Designing a minibinder against Protein yippee-like from Ectocarpus

Target sequence: MPRVLTRFIEEPQVFACANCKTHLSTEGNIESKDFTTQNGRGFLINKLINVTNGPSADRSLRTGMHVCQDVYCVTCDTNVGWKYIKAFNQTERYKVGNFVLDAVKVINYHWESVD

Starting binder sequence: SDEEIFKIFEEIAEELLKEFAKNPTKEGIMKIRRMRYDAYQILGPTEEVKELDKKVREKVKEIIKEKKEEEKEEKENQ

Predicted structure:
């Protein structure tokens, strides 16, 4: 089975997939820590790497109708969150292009931390 | 084979840990992080890779702790 090429993040802090340790993002990319998922805390984050996007689907969220794509770790296919594709409520359009990263799906590595 | 590749990672880990113990630097930590990352990427999150990762992480913590204790002892003797 061919291995998928992934990008290694050479920064002191990284978020890695909790299952396969593939690097996904950094804290510097977080726009807000005040988001939630069905599993708990979520981060609104402006960049994820080493992921694949699932199909677009309409979602009825507390803040109105959105179009979202689930986002998966490219290595292990774990669902790590979603991408906002469209927000029908104008006050929610700031989310478009951003992701929610599910905090329980990642490990936070810090410089000199071995988690 | 995956077994042969795993043994190569064990040898690399031993060498990197030995070098880090002699001279604990940020570069050394990053080399160890890359080795751990490559092991997961190439071999997957197998029980063997997880155990190697745990052993390496524990050894790094031990080396850092020993360095901090040496620095504290030197300051007390000054």
């Amino acid at each position: 089975m061919p291995r998928v090429l992934t990008r290694f993040i050479e920064e002191p802090q990284v978020f890695a997939c909790a299952n396969c340790k593939t690097h996904l993002s950094t804290e510097g990319n977080i726009e807000s820590k005040d988001f939630t998922t069905q599993n708990g805390r979520g981060f609104l984050i402006n960049k994820l790497i080493n992921v694949t996007n699932g199909p677009s689907a309409d979602r009825s969220l507390r803040t109105g109708m959105h179009v979202c794509q689930d986002v998966y770790c490219v290595t292990c296919d774990t669902n790590v969150g979603w991408k906002y594709i469209k927000a029908f409520n104008q006050t929610e359009r700031y989310k478009v292009g951003n992701f929610v990263l599910d905090a329980v799906k990642v490990i936070n590595y810090h410089w000199e931390s071995v988690d | 084979s995956d077994e042969e590749i795993f043994k190569i990672f064990e040898e690399i880990a031993e060498e990197l840990l030995k070098e880090f113990a002699k001279n604990p630097t940020k570069e050394g930590i990053m080399k160890i992080r890359r080795m751990r990352y490559d092991a997961y990427q190439i071999l997957g999150p197998t029980e063997e890779v997880k155990e190697l990762d745990k052993k390496v992480r524990e050894k790094v913590k031990e080396i850092i702790k020993e360095k901090k204790e040496e620095e504290k002892e030197e300051k007390e003797n000054q």

All structures and binding outcomes here are computed by a model, not measured.

1. The starting binder is the first parent sequence. How do Y37R, I42M and K61H affect it? Prediction: The variant is predicted to bind worse and is dropped. In the parent sequence, Tyr37 on helix 2 hydrogen-bonds to target Thr6 and the Arg7 backbone while lying against target Phe8, Thr22 and His23. The binder's Ile42 backbone bonds to target Arg3, and its Lys61, on helix 3, meets target Val114. The model cannot place the variant reliably. Losing the aromatic ring at position 37 is a plausible cause, though the mutations are not tested separately.

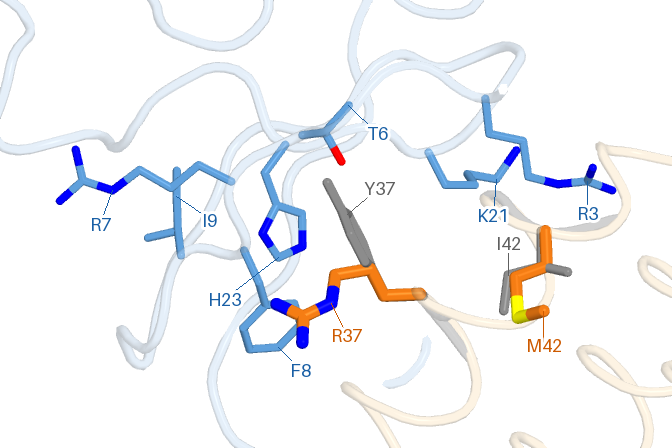
Y37R and I42M overlaid on the parent's pose, with old side chains gray, new ones orange, and target residues, including Arg3, Thr6 and Phe8, blue. These views use one predicted model apiece and draw its polar contacts as dashes; the discussion ignores those that don't recur across predictions.

2. What happens with R34W alone, on helix 2? Prediction: Predicted affinity decreases, so Arg34 stays. This binder arginine rests against target Phe8 and forms a salt bridge with target Glu10. Tryptophan cannot pair with that charge, and its double ring may be too bulky here. Both explanations are inferences, since the variant has no dependable modelled complex.

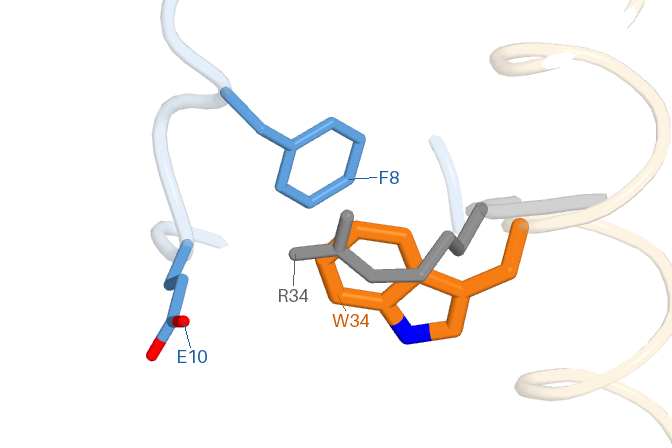
R34W beside target Phe8 and Glu10.

3. How does a variant with I29E and R33K on helix 2 and R57Q on helix 3 compare? Prediction: It is predicted to bind about as well, and the parent sequence stands. Binder Glu29 trades isoleucine's contact with target Trp111 for hydrogen bonds to the target backbone at Glu112 and Ser113. Binder Lys33 keeps arginine's bond to the target backbone at His110, loses those at Glu11 and Pro12, and leans on Trp111. Position 57 remains peripheral. The gains and losses may cancel.

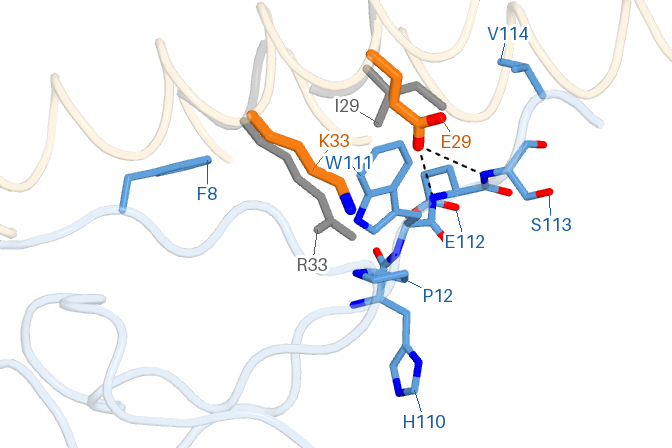
R33K and I29E with target Pro12, His110, Trp111, Glu112 and Ser113.

4. What follows from combining M30F, R34N and R57E? Prediction: By the model, this variant is less likely to bind, and it is set aside. Binder Met30 normally contacts target Phe8 and Trp111, while binder Arg57 only grazes target Val114 and Asp115. The new contacts are uncertain. Removing both arginines and adding a glutamate may suit this acidic stretch of the target poorly, particularly as it removes the partner of target Glu10.

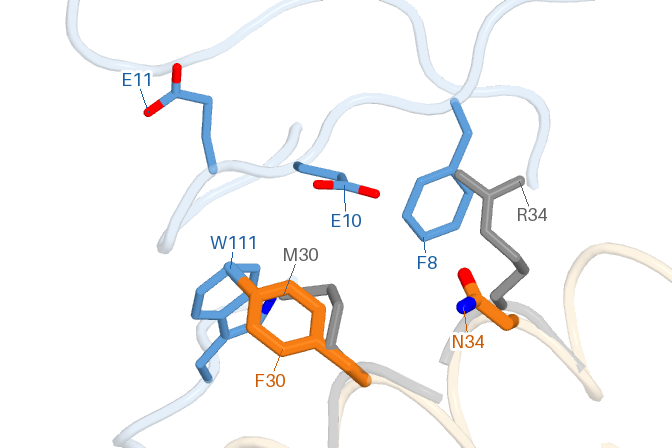
M30F and R34N near target Phe8, Glu10, Glu11 and Trp111.

5. What does R33M do on its own? Prediction: Predicted affinity increases, and this variant becomes the parent sequence. Binder Met33 gives up arginine's hydrogen bonds to the target backbone at Glu11, Pro12 and His110 and settles against target Trp111. Elsewhere, binder Val60 reaches target Glu112 and binder Lys26 leaves Trp111. A flexible, nonpolar side chain probably suits the neighboring indole ring better than a charged group that must shed water to fit.

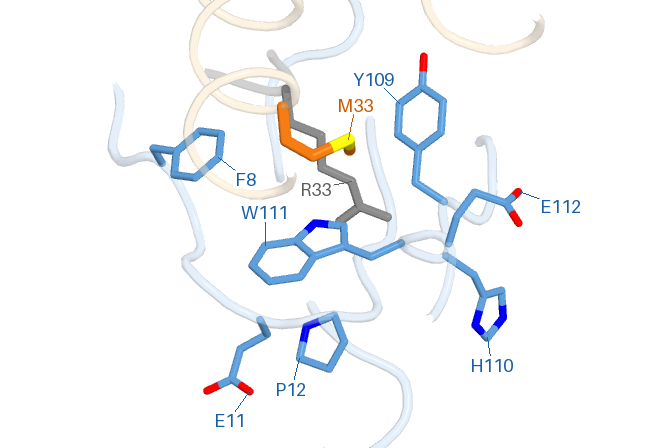
R33M among target Glu11, Pro12, His110 and Trp111.

6. How does the binder respond to the loop mutation P45Y? Prediction: It is predicted to bind worse, so Pro45 is retained. The proline touches target Cys20, whereas tyrosine lies against target Lys21. Binder Tyr40 loses its own contact with Lys21, and binder Phe20 and Met30 part from target Val114 and Trp111, respectively. Such scattered losses suggest that replacing the rigid proline changes how the whole binder sits.

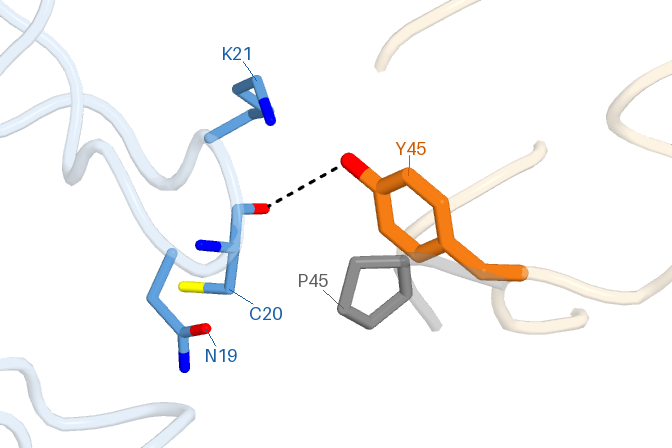
P45Y next to target Asn19, Cys20 and Lys21.

7. What is the effect of reversing a charge on helix 3 with E51K? Prediction: Predicted affinity is essentially unchanged, and the mutation is not kept. Neither glutamate nor lysine makes lasting contact with the target from this position, which probably explains why the charge matters little.

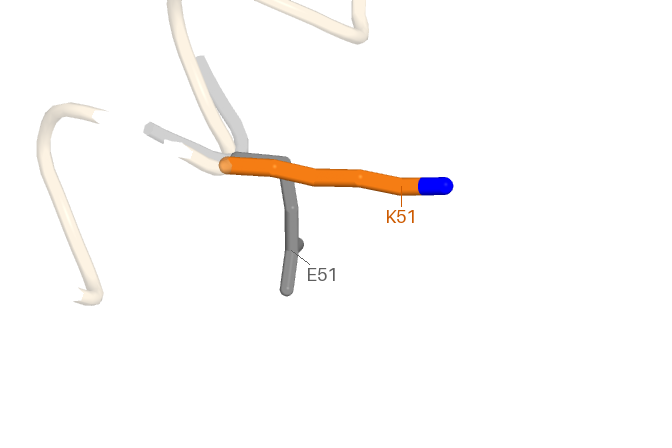
E51K, with no target residue close enough to draw.

8. How do I8E on helix 1 and I29N and M30Y on helix 2 fare together? Prediction: The model finds binding less likely, and the parent sequence stays. Binder Ile29 had contacted target Trp111 and Val114, and binder Met30 had contacted target Phe8, Glu10 and Trp111. No trustworthy structure shows what replaces these interactions. Binder Ile8 has no stable target contact, so a charge there might instead disturb the binder's own fold, but no single mutation can be blamed.

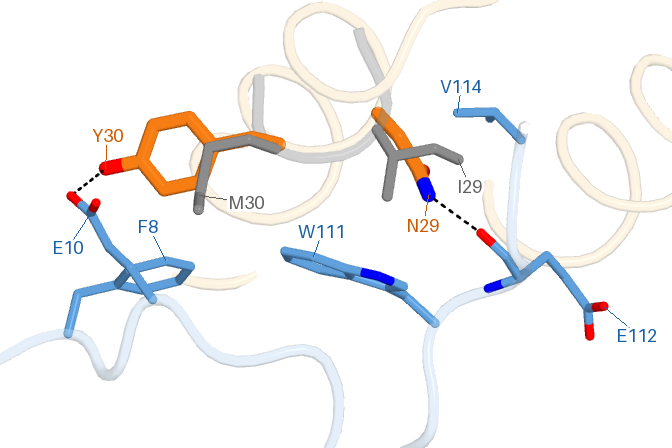
M30Y and I29N with target Phe8, Glu10, Trp111 and Val114.

9. What comes of I42Y on helix 2 with V60S and I64E on helix 3? Prediction: Predicted affinity falls, and the variant is discarded. In the parent sequence, Ile42 only brushes target Arg3, but Val60 and Ile64 both rest on target Glu112, with Ile64 also reaching target Val114. The variant's placement is unresolved. Polar replacements may weaken this patch, and binder Glu64 could repel target Glu112.

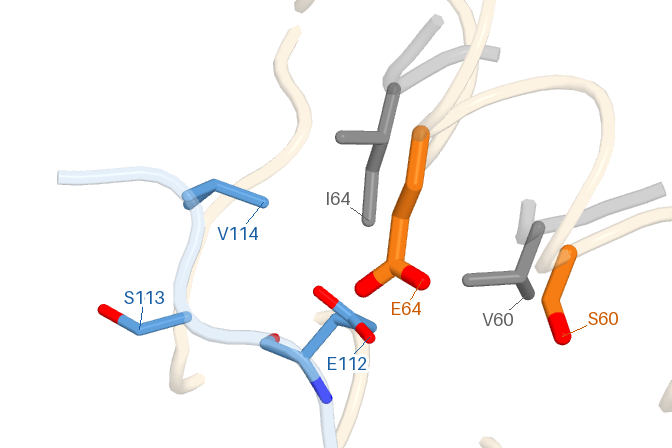
I64E and V60S facing target Glu112, Ser113 and Val114.

10. What results from M30Y and R36I on helix 2 with D53E on helix 3? Prediction: The variant is predicted to bind far better and becomes the parent sequence. Binder Tyr30 lies along target Glu10, Glu11 and Pro12. Binder Arg36 and Asp53 had scarcely reached target Tyr109; now Ile36 presses on target Trp111, and the longer Glu53 touches and hydrogen-bonds to Tyr109. Binder Ile32 also gains Trp111, binder Met33 gains target Phe8, and binder Arg57 bonds to the target's His110 backbone. In exchange, binder Ile29 leaves Trp111, binder Val60 leaves target Glu112, and binder Arg34 loses its salt bridge. Nonpolar cover for Trp111 and the bond to Tyr109 may explain the gain, but the credit belongs to the set.

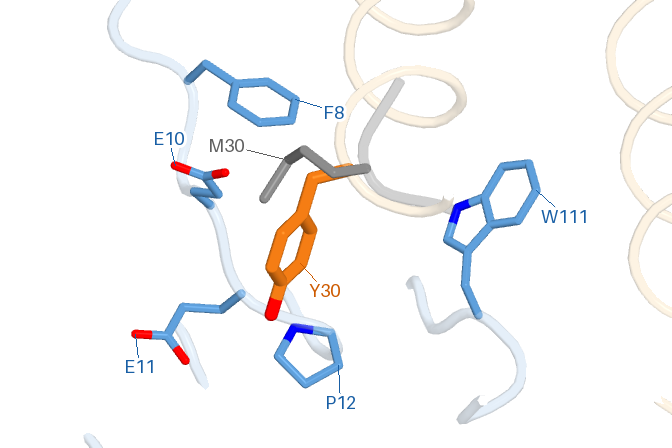
M30Y with target Phe8, Glu10, Glu11, Pro12 and Trp111.

11. Where do I29F, R34K and K68Y take this parent sequence? Prediction: Predicted affinity decreases sharply, and none is carried forward. Binder Phe29 spreads over target Pro12, Trp111, Glu112 and Ser113, whereas isoleucine met Val114. Binder Lys34 still touches target Phe8, binder Tyr68 on helix 3 loses a faint contact with target Ser113, and binder Lys26 gains a salt bridge to target Asp115. These contacts do not explain so large a decline.

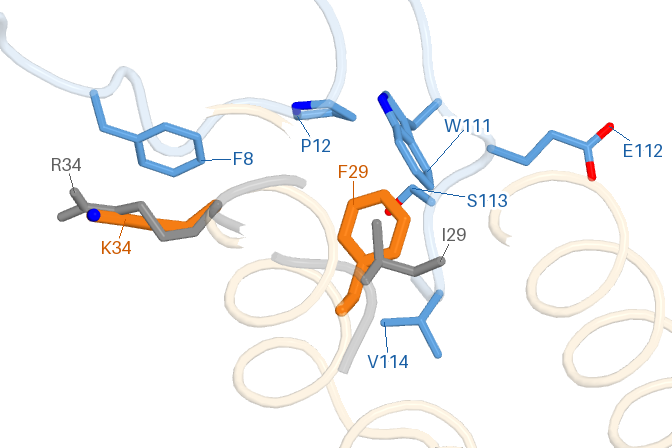
I29F and R34K near target Phe8, Pro12, Trp111 and Val114.

12. What do Y30W, Y37W and K61Q do together? Prediction: This variant is far less likely to bind, by the model, and is rejected. It replaces binder Tyr30 beside target Glu10 to Pro12, binder Lys61 against target Glu112, and binder Tyr37, which hydrogen-bonds to target Thr6. No convincing bound arrangement emerges. Tryptophan is larger than tyrosine and lacks its hydroxyl, so it may fit either site poorly.

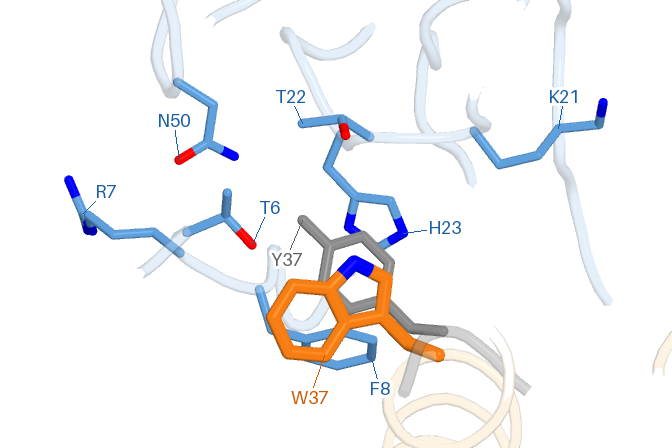
Y37W among target Thr6, Phe8, Thr22 and His23.

13. How does the loop mutation P24Y perform alongside I29N and R57K? Prediction: The variant is predicted to bind better and takes over as the parent sequence. Binder Tyr24 rests on target Val114, which proline hardly reached. Binder Asn29 touches target Trp111 and hydrogen-bonds to it and to the Glu112 backbone, while binder Lys57 preserves arginine's contacts with target His110 and Trp111. Binder Tyr30 exchanges target Pro12 for Trp111 and Ser113, binder Met33 adds target Tyr109, and binder Lys61 leaves target Glu112. I29N, like M30Y, also appears in variant 8, so its value may depend on the accompanying mutations.

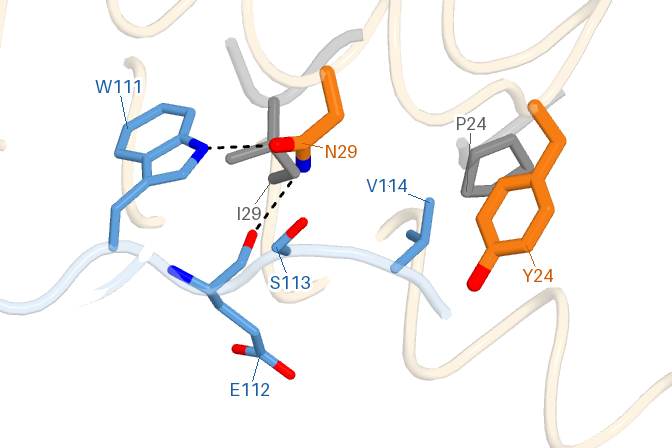
I29N and P24Y beside target Trp111, Glu112, Ser113 and Val114.

14. What does the single mutation R34Y bring? Prediction: Binding is about equally likely by the model, so Arg34 remains. Either side chain contacts target Phe8, and binder Lys26 picks up target Val114. The contrast with R34W could reflect tyrosine's smaller ring, or the fact that this parent sequence has no salt bridge there to lose.

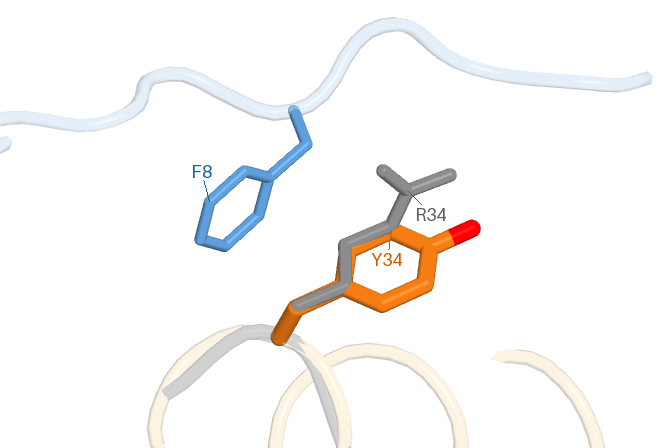
R34Y next to target Phe8.

15. What happens when helix 2 receives K26F, N29P and I32R? Prediction: The result is predicted to bind far worse and is not kept. Binder Phe26 stays marginal, as lysine was. Binder Pro29 still touches target Trp111 but lacks asparagine's hydrogen bonds, and binder Arg32 abandons isoleucine's contact with that ring. Binder Phe20 and Tyr24 both lose target Val114, and binder Tyr30 loses target Ser113. Proline may distort the helix, while arginine may be ill suited to the nonpolar patch around Trp111.

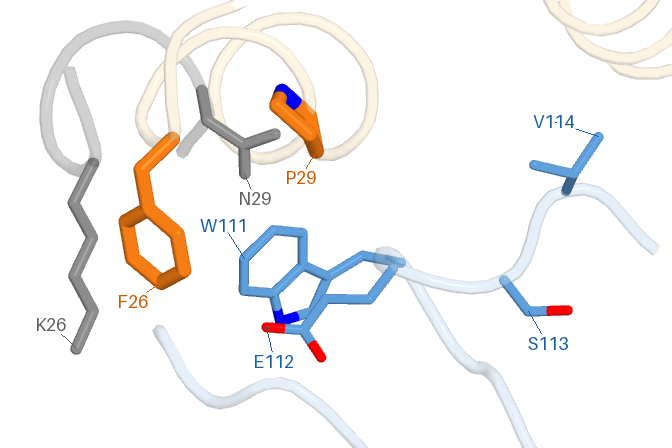
N29P and K26F with target Trp111, Glu112, Ser113 and Val114.

16. How do Y30F, Y37F and V60A change the picture? Prediction: Predicted affinity decreases greatly, leaving the parent sequence in place. Binder Phe30 loses tyrosine's hydrogen bond to target Ser113 and its contact with Trp111. Binder Phe37 keeps target Phe8 and His23 but loses Thr22 and the hydrogen bond to Thr6. Binder Ala60 only skims target Trp111, where valine made full contact, and binder Asn29 shifts from that ring to target Val114. The tyrosine hydroxyls probably matter, although their effect cannot be separated from that of V60A.

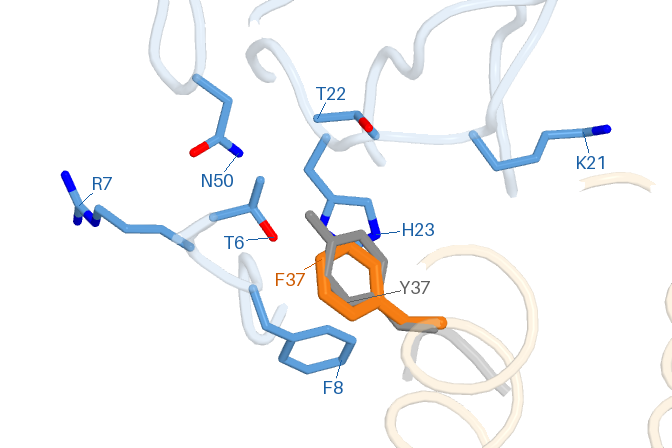
Y37F among target Thr6, Phe8, Thr22 and His23.

The best design overall is variant 13, which is predicted to bind far better than the starting binder and has a confidently modelled interface. It carries P24Y, I29N, M30Y, R33M, R36I, D53E and R57K.

Final binder sequence: SDEEIFKIFEEIAEELLKEFAKNYTKEGNYKIMRMIYDAYQILGPTEEVKELEKKVKEKVKEIIKEKKEEEKEEKENQ

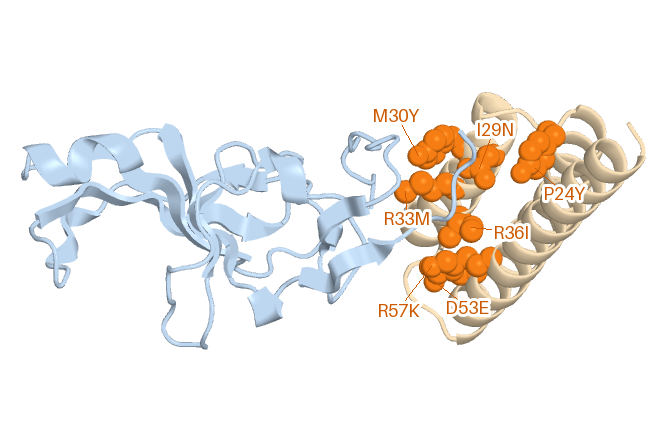
The whole final complex, with the target pale blue, the binder pale orange and the side chains that differ from the start as orange spheres.

The predictions favor a binder that surrounds target Trp111 with mostly nonpolar side chains, here Ile32, Met33, Ile36 and Val60. Of these, only Met33 is supported by a mutation made alone. Around this patch they favor hydrogen-bonding groups: binder Asn29 to target Trp111 and the Glu112 backbone, Tyr30 to target Ser113, Glu53 to target Tyr109, and Lys57 to the target's His110 backbone. Binder Phe20, Tyr24 and Ile64 add nonpolar contact with target Val114.

At the patch formed by target Thr6, Phe8, Thr22 and His23, the predictions favor keeping binder Tyr37, which offers both a ring and a hydroxyl, alongside the hydrogen-bonding Gln41. Binder position 34 accepts arginine or tyrosine in the final setting, and position 51 tolerates either charge where tested.

The model disfavors tryptophan at binder position 34 and tyrosine in place of Pro45, each tested alone. Evidence from combined mutations, which is less specific, also argues against replacing binder Tyr37, placing phenylalanine or proline at 29, using phenylalanine or tryptophan at 30, putting a charge at 32 or 64, and shrinking Val60.